Designing a minibinder for a YbjN domain-containing protein

Target, a YbjN domain-containing protein from Caulobacteraceae: MTVLAAALSALALSTSGLLATDATAAPHGASQTAPARPAQAAAPAAPRPPVVGISPAGIVAWLGTQGLTVGPLQQDQGRQYVRVDADGLAWLLFFQSCDNGLCSDVQFSTAVTNAAVTPDMVNGWNRDRRFLKAIYEAPEGTEPASAVVQYDVLLDNGGPEQLANHLIIWRNLLPQFARLTTGAAAAPAPAPAPAQ

Starting binder, 90 residues: MELKLKGEYEGEIITVEFRKDEKKGVAYIKVYGENMPKFLFILSLNGLPISSPKYQVISREQALRILEILEKFIPELREKIEEIKKIVRS

Backbone model:
Amino acid sequence: MTVLAAALSALALSTSGLLATDATAAPHGASQTAPARPAQAAAPAAPRPPVVGISPAGIVAWLGTQGLTVGPLQQDQGRQYVRVDADGLAWLLFFQSCDNGLCSDVQFSTAVTNAAVTPDMVNGWNRDRRFLKAIYEAPEGTEPASAVVQYDVLLDNGGPEQLANHLIIWRNLLPQFARLTTGAAAAPAPAPAPAQ
Amino acid sequence: MELKLKGEYEGEIITVEFRKDEKKGVAYIKVYGENMPKFLFILSLNGLPISSPKYQVISREQALRILEILEKFIPELREKIEEIKKIVRS
Repeated sequence: MTVLAAALSALALSTSGLLATDATAAPHGASQTAPARPAQAAAPAAPRPPVVGISPAGIVAWLGTQGLTVGPLQQDQGRQYVRVDADGLAWLLFFQSCDNGLCSDVQFSTAVTNAAVTPDMVNGWNRDRRFLKAIYEAPEGTEPASAVVQYDVLLDNGGPEQLANHLIIWRNLLPQFARLTTGAAAAPAPAPAPAQ
Repeated sequence: MELKLKGEYEGEIITVEFRKDEKKGVAYIKVYGENMPKFLFILSLNGLPISSPKYQVISREQALRILEILEKFIPELREKIEEIKKIVRS
């Protein structure tokens, strides 16, 4: 067998390579990187005004004030979303039911991918827990099973701060779901949002 | 996002497959050739632990090292492997 195969096999034994932890961090530099937002367009008066909603840009800006790392606005099959990194975890926020740049609901979403996930486990969570609900996805080919965890929130014309309690709910419950599906050894537990 | 790359190492064609599943928050790296074992790697992109009966679970750091080894051994793939490394880092 080849030297290439030996090198790839040897990686299973090494833990030190991930430890680029010479702790000589230069301090900073903090950068406020608001991704480019669409310029506010002056739209002509519409025949039917939007009923309710908040712009994706407004929500993204607010998430940034909450100490979250928010990626650029993306689009997939007509759905707008951003990636959010928080507490060592990443998830998606979908902007939905949008009209004239205002969206009337959002969905927090991520997946737990684990060969041990079963429909009964997912159904048990859905039966016994409020707010976050999960959808079981069976293995496909060689791909392991997963549970897609979702939380839908209706929005009104108030500011993005209406998401504050929902963000707390999402950040508190997601790690609990992950522990249930992967065992008691949790990923880093998110700190509850501290008093600022 | 999915890439299938082929390169030559010591007269053997080596295939490197990469697939990113954004919705599931995972990435897959497969490495195989006619005269070597098939390496199947999976890594989490969302920070949640994963397990798989068929794939070896690796960290981002391990994935980057695997990609560096592949660059060293199959230099003709370097440009595409650098693209994969950028995805893995993000």

The site includes a hydrophobic helix near the target's N-terminus (Val3 to Ala12), strands carrying Ala90 and Thr110 to Thr113, and a loop presenting Thr142, Glu143 and Pro144. All structures and binding outcomes here come from computation, not experiment. Each design is made from, and compared with, the working design: the best so far, initially the starting binder.

1. Problem: What does Asn35Asp do in a binder loop? Solution: It comes out behind in the prediction and is dropped. Asn35 only grazes target Met1, and the mutant cannot be placed reliably on the target. So faint a contact does not explain the result.

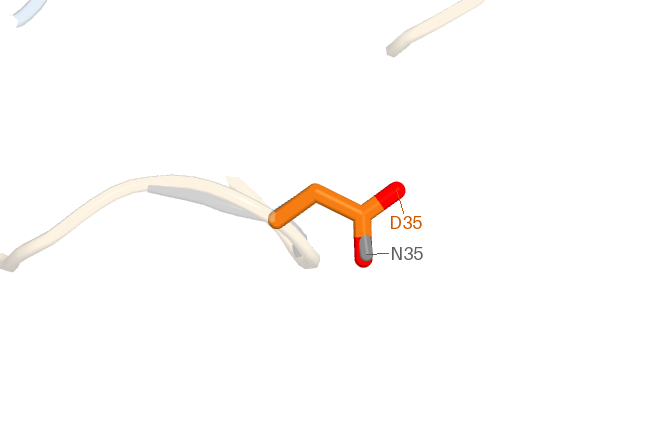
Asn35Asp overlaid on the earlier pose, old side chain gray and new orange; target residues, blue in other close-ups, are too distant to draw. Only one of the repeated predictions is pictured each time, with dashes for its possible hydrogen bonds; the description keeps to bonds found in a majority of the models.

2. Problem: How does the binder loop mutation Asn46Asp fare? Solution: It is predicted to be harmful, so Asn46 stays. Asn46 lies against target Ala90, pairs with it backbone to backbone, and hydrogen-bonds to Thr110 and the Ala111 backbone. The mutant's placement is uncertain, but aspartate's side chain cannot donate a hydrogen bond, which may matter here.

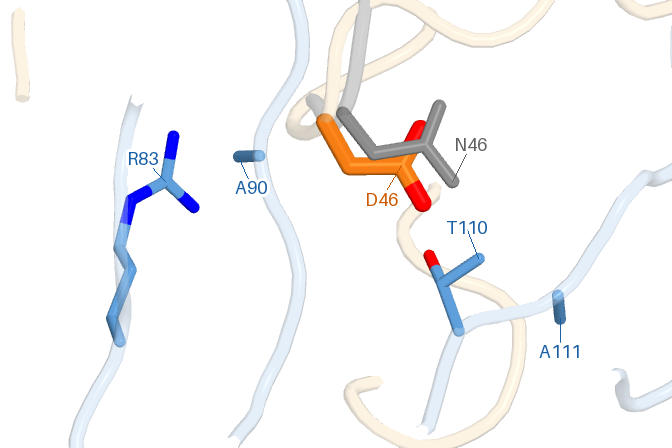
Asn46Asp overlaid on the earlier pose, with target Arg83, Ala90, Thr110 and Ala111.

3. Problem: What follows from Tyr28Asn + Phe73Ile? Solution: The design is less likely to bind, by the model, and is set aside. Tyr28, on the binder's third strand, rests against target Glu143, while Phe73, on its first helix, covers target Val3 and Leu4. No dependable complex emerges. Both mutations remove a broad ring, and either could be responsible.

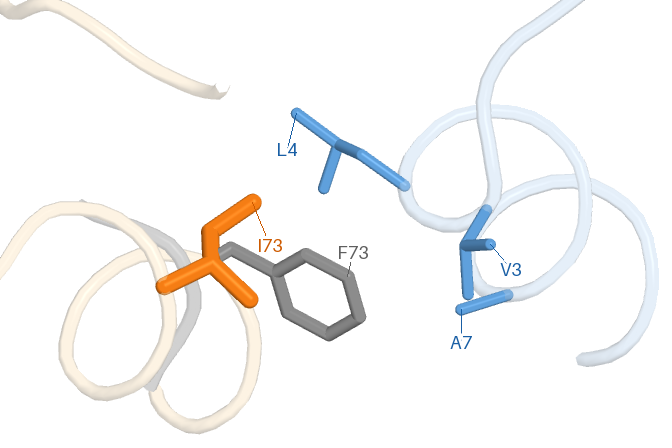
Phe73Ile overlaid on the earlier pose, with target Val3, Leu4 and Ala7.

4. Problem: What does Ile66Trp do in the binder's first helix? Solution: It is predicted to be harmful, and Ile66 remains. Isoleucine makes a hydrophobic contact with target Leu8. Tryptophan may be too bulky to fit between the helices, though its own contacts are uncertain.

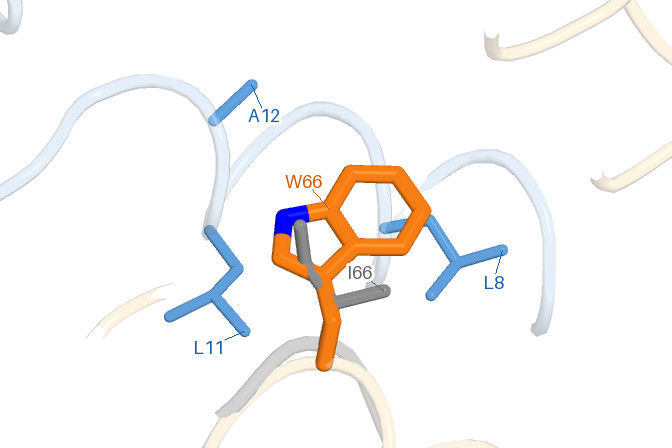
Ile66Trp, with target Leu8, Leu11 and Ala12.

5. Problem: How does Glu61His + Phe73Arg fare in that same helix? Solution: The pair comes out behind in the prediction and is dropped. Glu61 has no consistent target partner, whereas Phe73 meets target Val3 and Leu4. The mutant has no clear binding mode. A charge on that hydrophobic patch is a plausible cause, but the two effects cannot be separated.

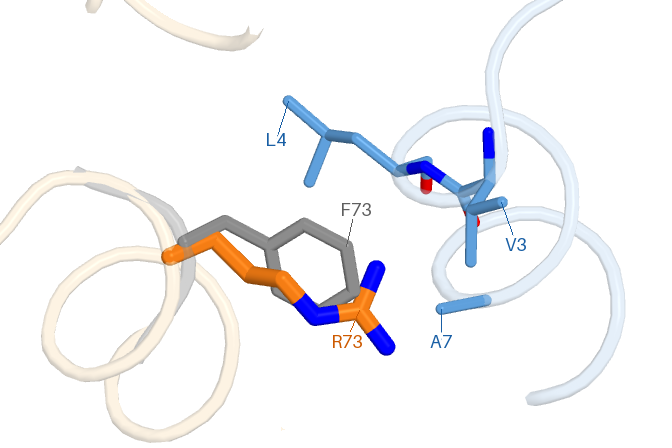
Phe73Arg overlaid on the earlier pose, with target Val3, Leu4 and Ala7.

6. Problem: What happens with Val31Phe + Gly47Ile? Solution: By the model, this design is less likely to bind, so neither mutation is kept. Val31, on the binder's third strand, contacts target Leu8, and its loop residue Gly47 brushes target Gly88 and Leu89. The mutant is not reliably positioned. Either larger side chain might crowd the interface, or the loop might need glycine's flexibility.

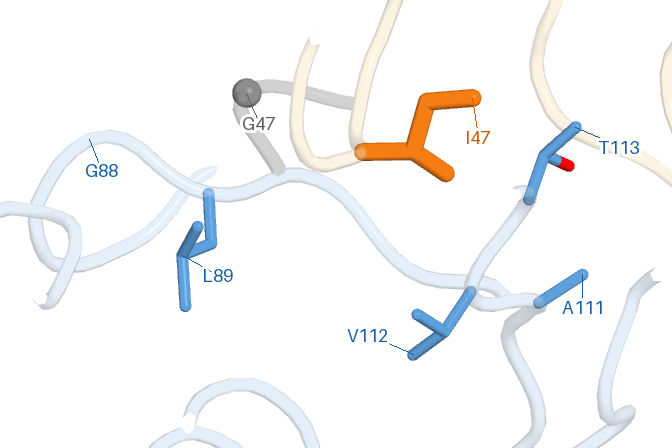
Gly47Ile overlaid on the earlier pose, with target Gly88, Leu89 and Ala111 to Thr113.

7. Problem: What does Arg19Asn do on the binder's second strand? Solution: It is predicted to be harmful, and Arg19 stays. Arginine forms a salt bridge with target Glu143. The new arrangement is uncertain, but short, neutral asparagine cannot supply that charge pairing, a likely reason for the setback.

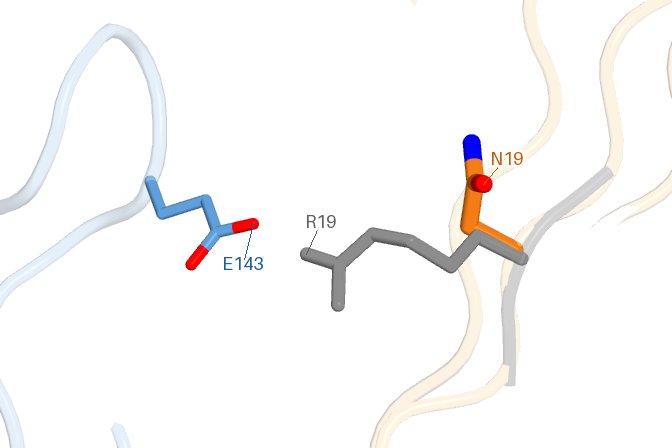
Arg19Asn overlaid on the earlier pose, with target Glu143.

8. Problem: How does Phe73Trp fare alone? Solution: It comes out behind in the prediction and is discarded. Phenylalanine on the binder helix fits against target Val3 and Leu4, while tryptophan yields no trustworthy placement. Being aromatic seems insufficient, and ring size or shape may matter too.

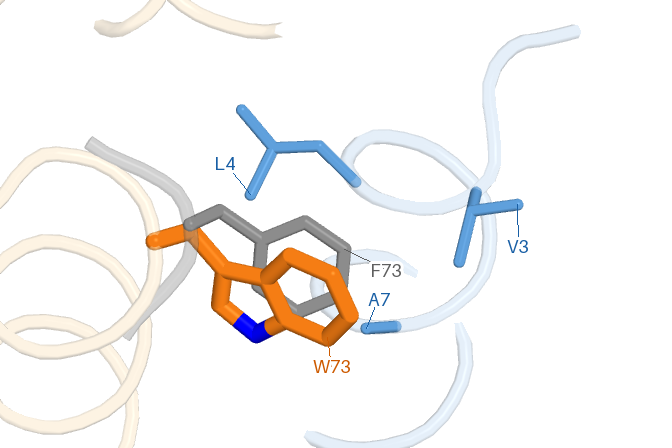
Phe73Trp, with target Val3, Leu4 and Ala7.

9. Problem: What follows from Lys24Ser + Tyr28Trp? Solution: Together they are predicted to be harmful, and both are dropped. In a binder loop, Lys24 forms salt bridges with target Glu137 and Glu143, and its backbone hydrogen-bonds to Thr113. Binder Tyr28 leans on the same Glu143. Without a dependable mutant complex, lost charge and added bulk both remain possible explanations.

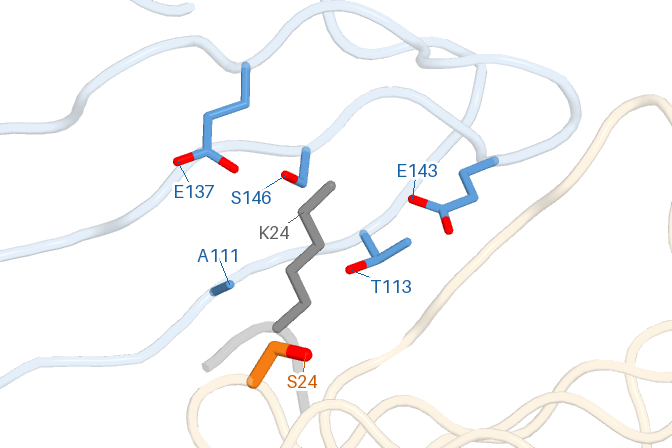
Lys24Ser overlaid on the earlier pose, with target Thr113, Glu137, Glu143 and Ser146.

10. Problem: What does Asn46Ser do? Solution: It makes the design less likely to bind, by the model, so Asn46 is retained. Serine's contacts are uncertain, but it may be too short to reproduce this loop residue's hydrogen bonds to target Thr110 and Ala111. Taken with the aspartate result, this suggests that both reach and the amide group matter.

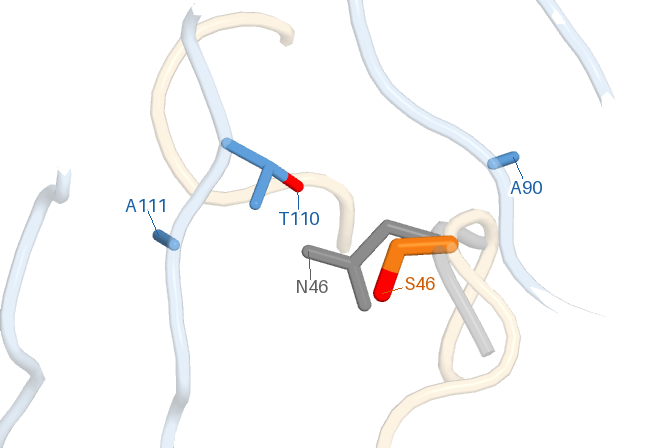
Asn46Ser, with target Ala90, Thr110 and Ala111.

11. Problem: How does Lys24Gln fare alone? Solution: It comes out behind in the prediction, and Lys24 stays. Glutamine keeps much of lysine's length but cannot form its salt bridges to target Glu137 and Glu143, and no convincing complex results. Positive charge probably matters in this loop, consistent with design 9.

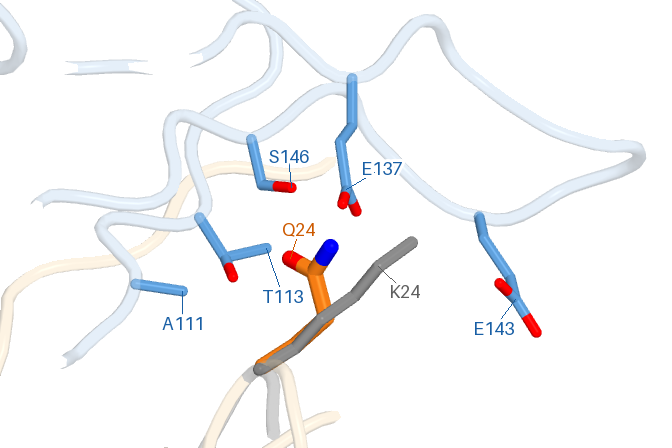
Lys24Gln overlaid on the earlier pose, with target Thr113, Glu137, Glu143 and Ser146.

12. Problem: What happens with Ile69Tyr in the binder's first helix? Solution: The mutation is predicted to be harmful and is left out. Ile69 nestles among target Ala7, Leu8 and Leu11. Tyrosine cannot be located with confidence, but its long ring and polar tip may suit this hydrophobic surface poorly.

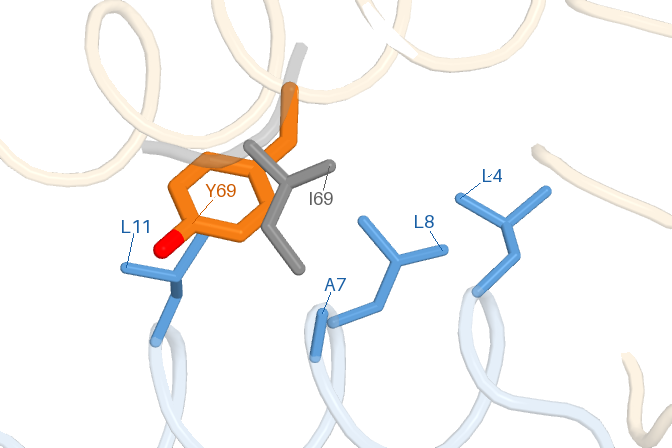
Ile69Tyr, with target Leu4, Ala7, Leu8 and Leu11.

13. Problem: What does Ile42Leu do on the binder's fourth strand? Solution: It comes out ahead in the prediction, giving a new working design. Isoleucine sits against target Pro144, whereas leucine, equally large but differently branched, only skims it. The lighter contact does not explain the gain.

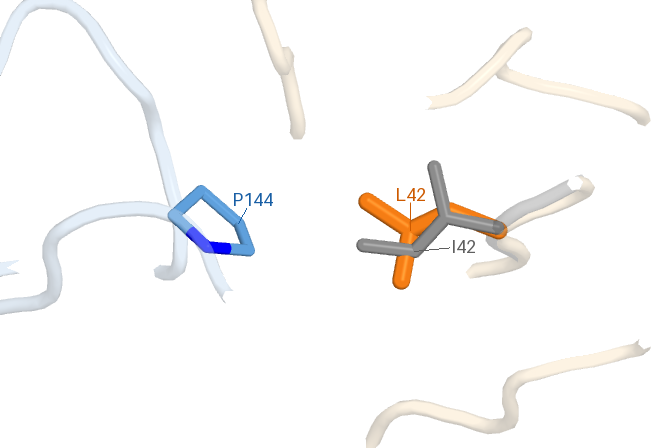
Ile42Leu, with target Pro144.

14. Problem: How does Asn35Asp + Ile50Val fare in the binder's loops? Solution: The design is more likely to bind, by the model, and both mutations join Ile42Leu in the working design. Asn35 has no steady partner beforehand, and Asp35 just grazes target Thr2. Val50 keeps isoleucine's contact with target Thr113. Elsewhere, binder Lys24 loses its salt bridge to target Glu143, and binder Gln62 its hydrogen bond to the target's Leu11 backbone. These changes leave the gain unexplained. Asn35Asp alone falls behind in design 1, but the background differs and Ile50Val is not tested separately, so neither can be credited.

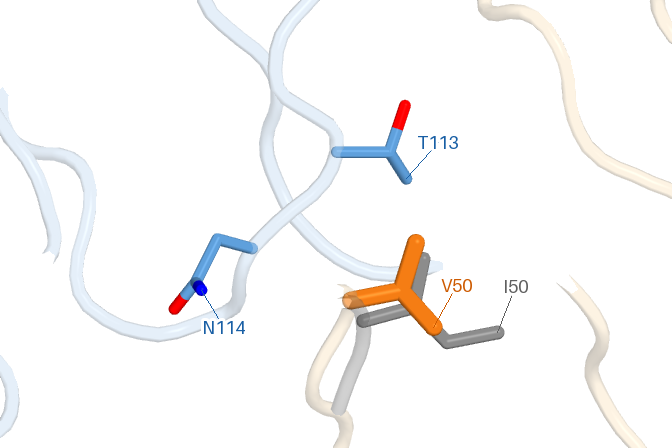
Ile50Val, with target Thr113 and Asn114.

15. Problem: What does Tyr55Asn do in a binder loop? Solution: It comes out far ahead in the prediction and is kept. Tyrosine lies against target Thr142 and hydrogen-bonds to it, whereas asparagine bonds to that residue's backbone. Binder Leu42, Pro49 and Pro53 gain packing against target Pro144, Ala178 and Ala115, respectively. Meanwhile, target Thr113 loses its contact with binder Val50 and its hydrogen bond to the Lys24 backbone. The compact amide may let the surrounding segment settle into a better fit.

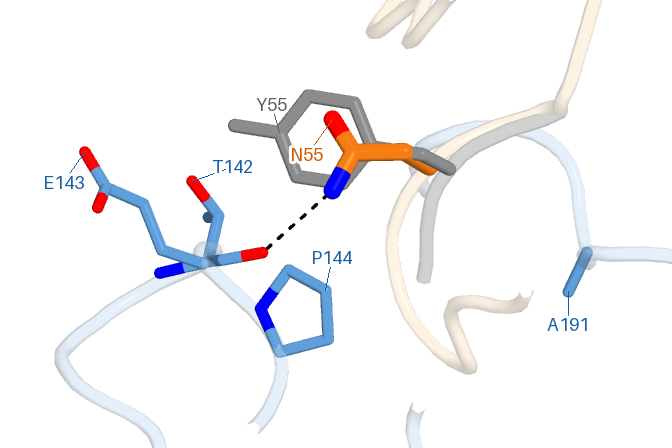
Tyr55Asn, with target Thr142, Glu143, Pro144 and Ala191.

The best design overall is Asn35Asp + Ile42Leu + Ile50Val + Tyr55Asn. By the model, it is far more likely to bind than the starting binder, and its interface is confidently predicted.

Final sequence: MELKLKGEYEGEIITVEFRKDEKKGVAYIKVYGEDMPKFLFLLSLNGLPVSSPKNQVISREQALRILEILEKFIPELREKIEEIKKIVRS

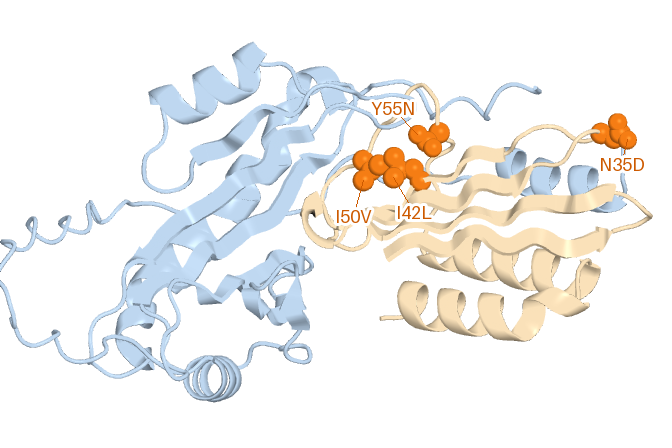
The whole final complex, target pale blue and binder pale orange, with the mutated side chains as orange spheres.

What does this target want from a binder? Along its N-terminal helix, the predictions favor hydrophobic side chains of fitting size: binder Ile66, Ile69 and Phe73, in a surface that also includes Tyr9, Ile14, Val31, Met36 and Phe39. At the target's strands, they favor the amide of binder Asn46, accompanied in the final model by hydrophobic Leu48 and backbone pairing from Ser51.

Opposite target Glu143 and Glu137, the predictions favor positive charge at binder Arg19 and Lys24, respectively. Beside target Thr142 and Pro144, they favor a compact hydrogen-bonding asparagine at binder position 55 and leucine at 42. Binder Asp35 and Val50 are supported only as a pair. The predictions argue against larger aromatics at binder positions 66, 69 and 73, neutral replacements at 19 and 24, and aspartate or serine at 46.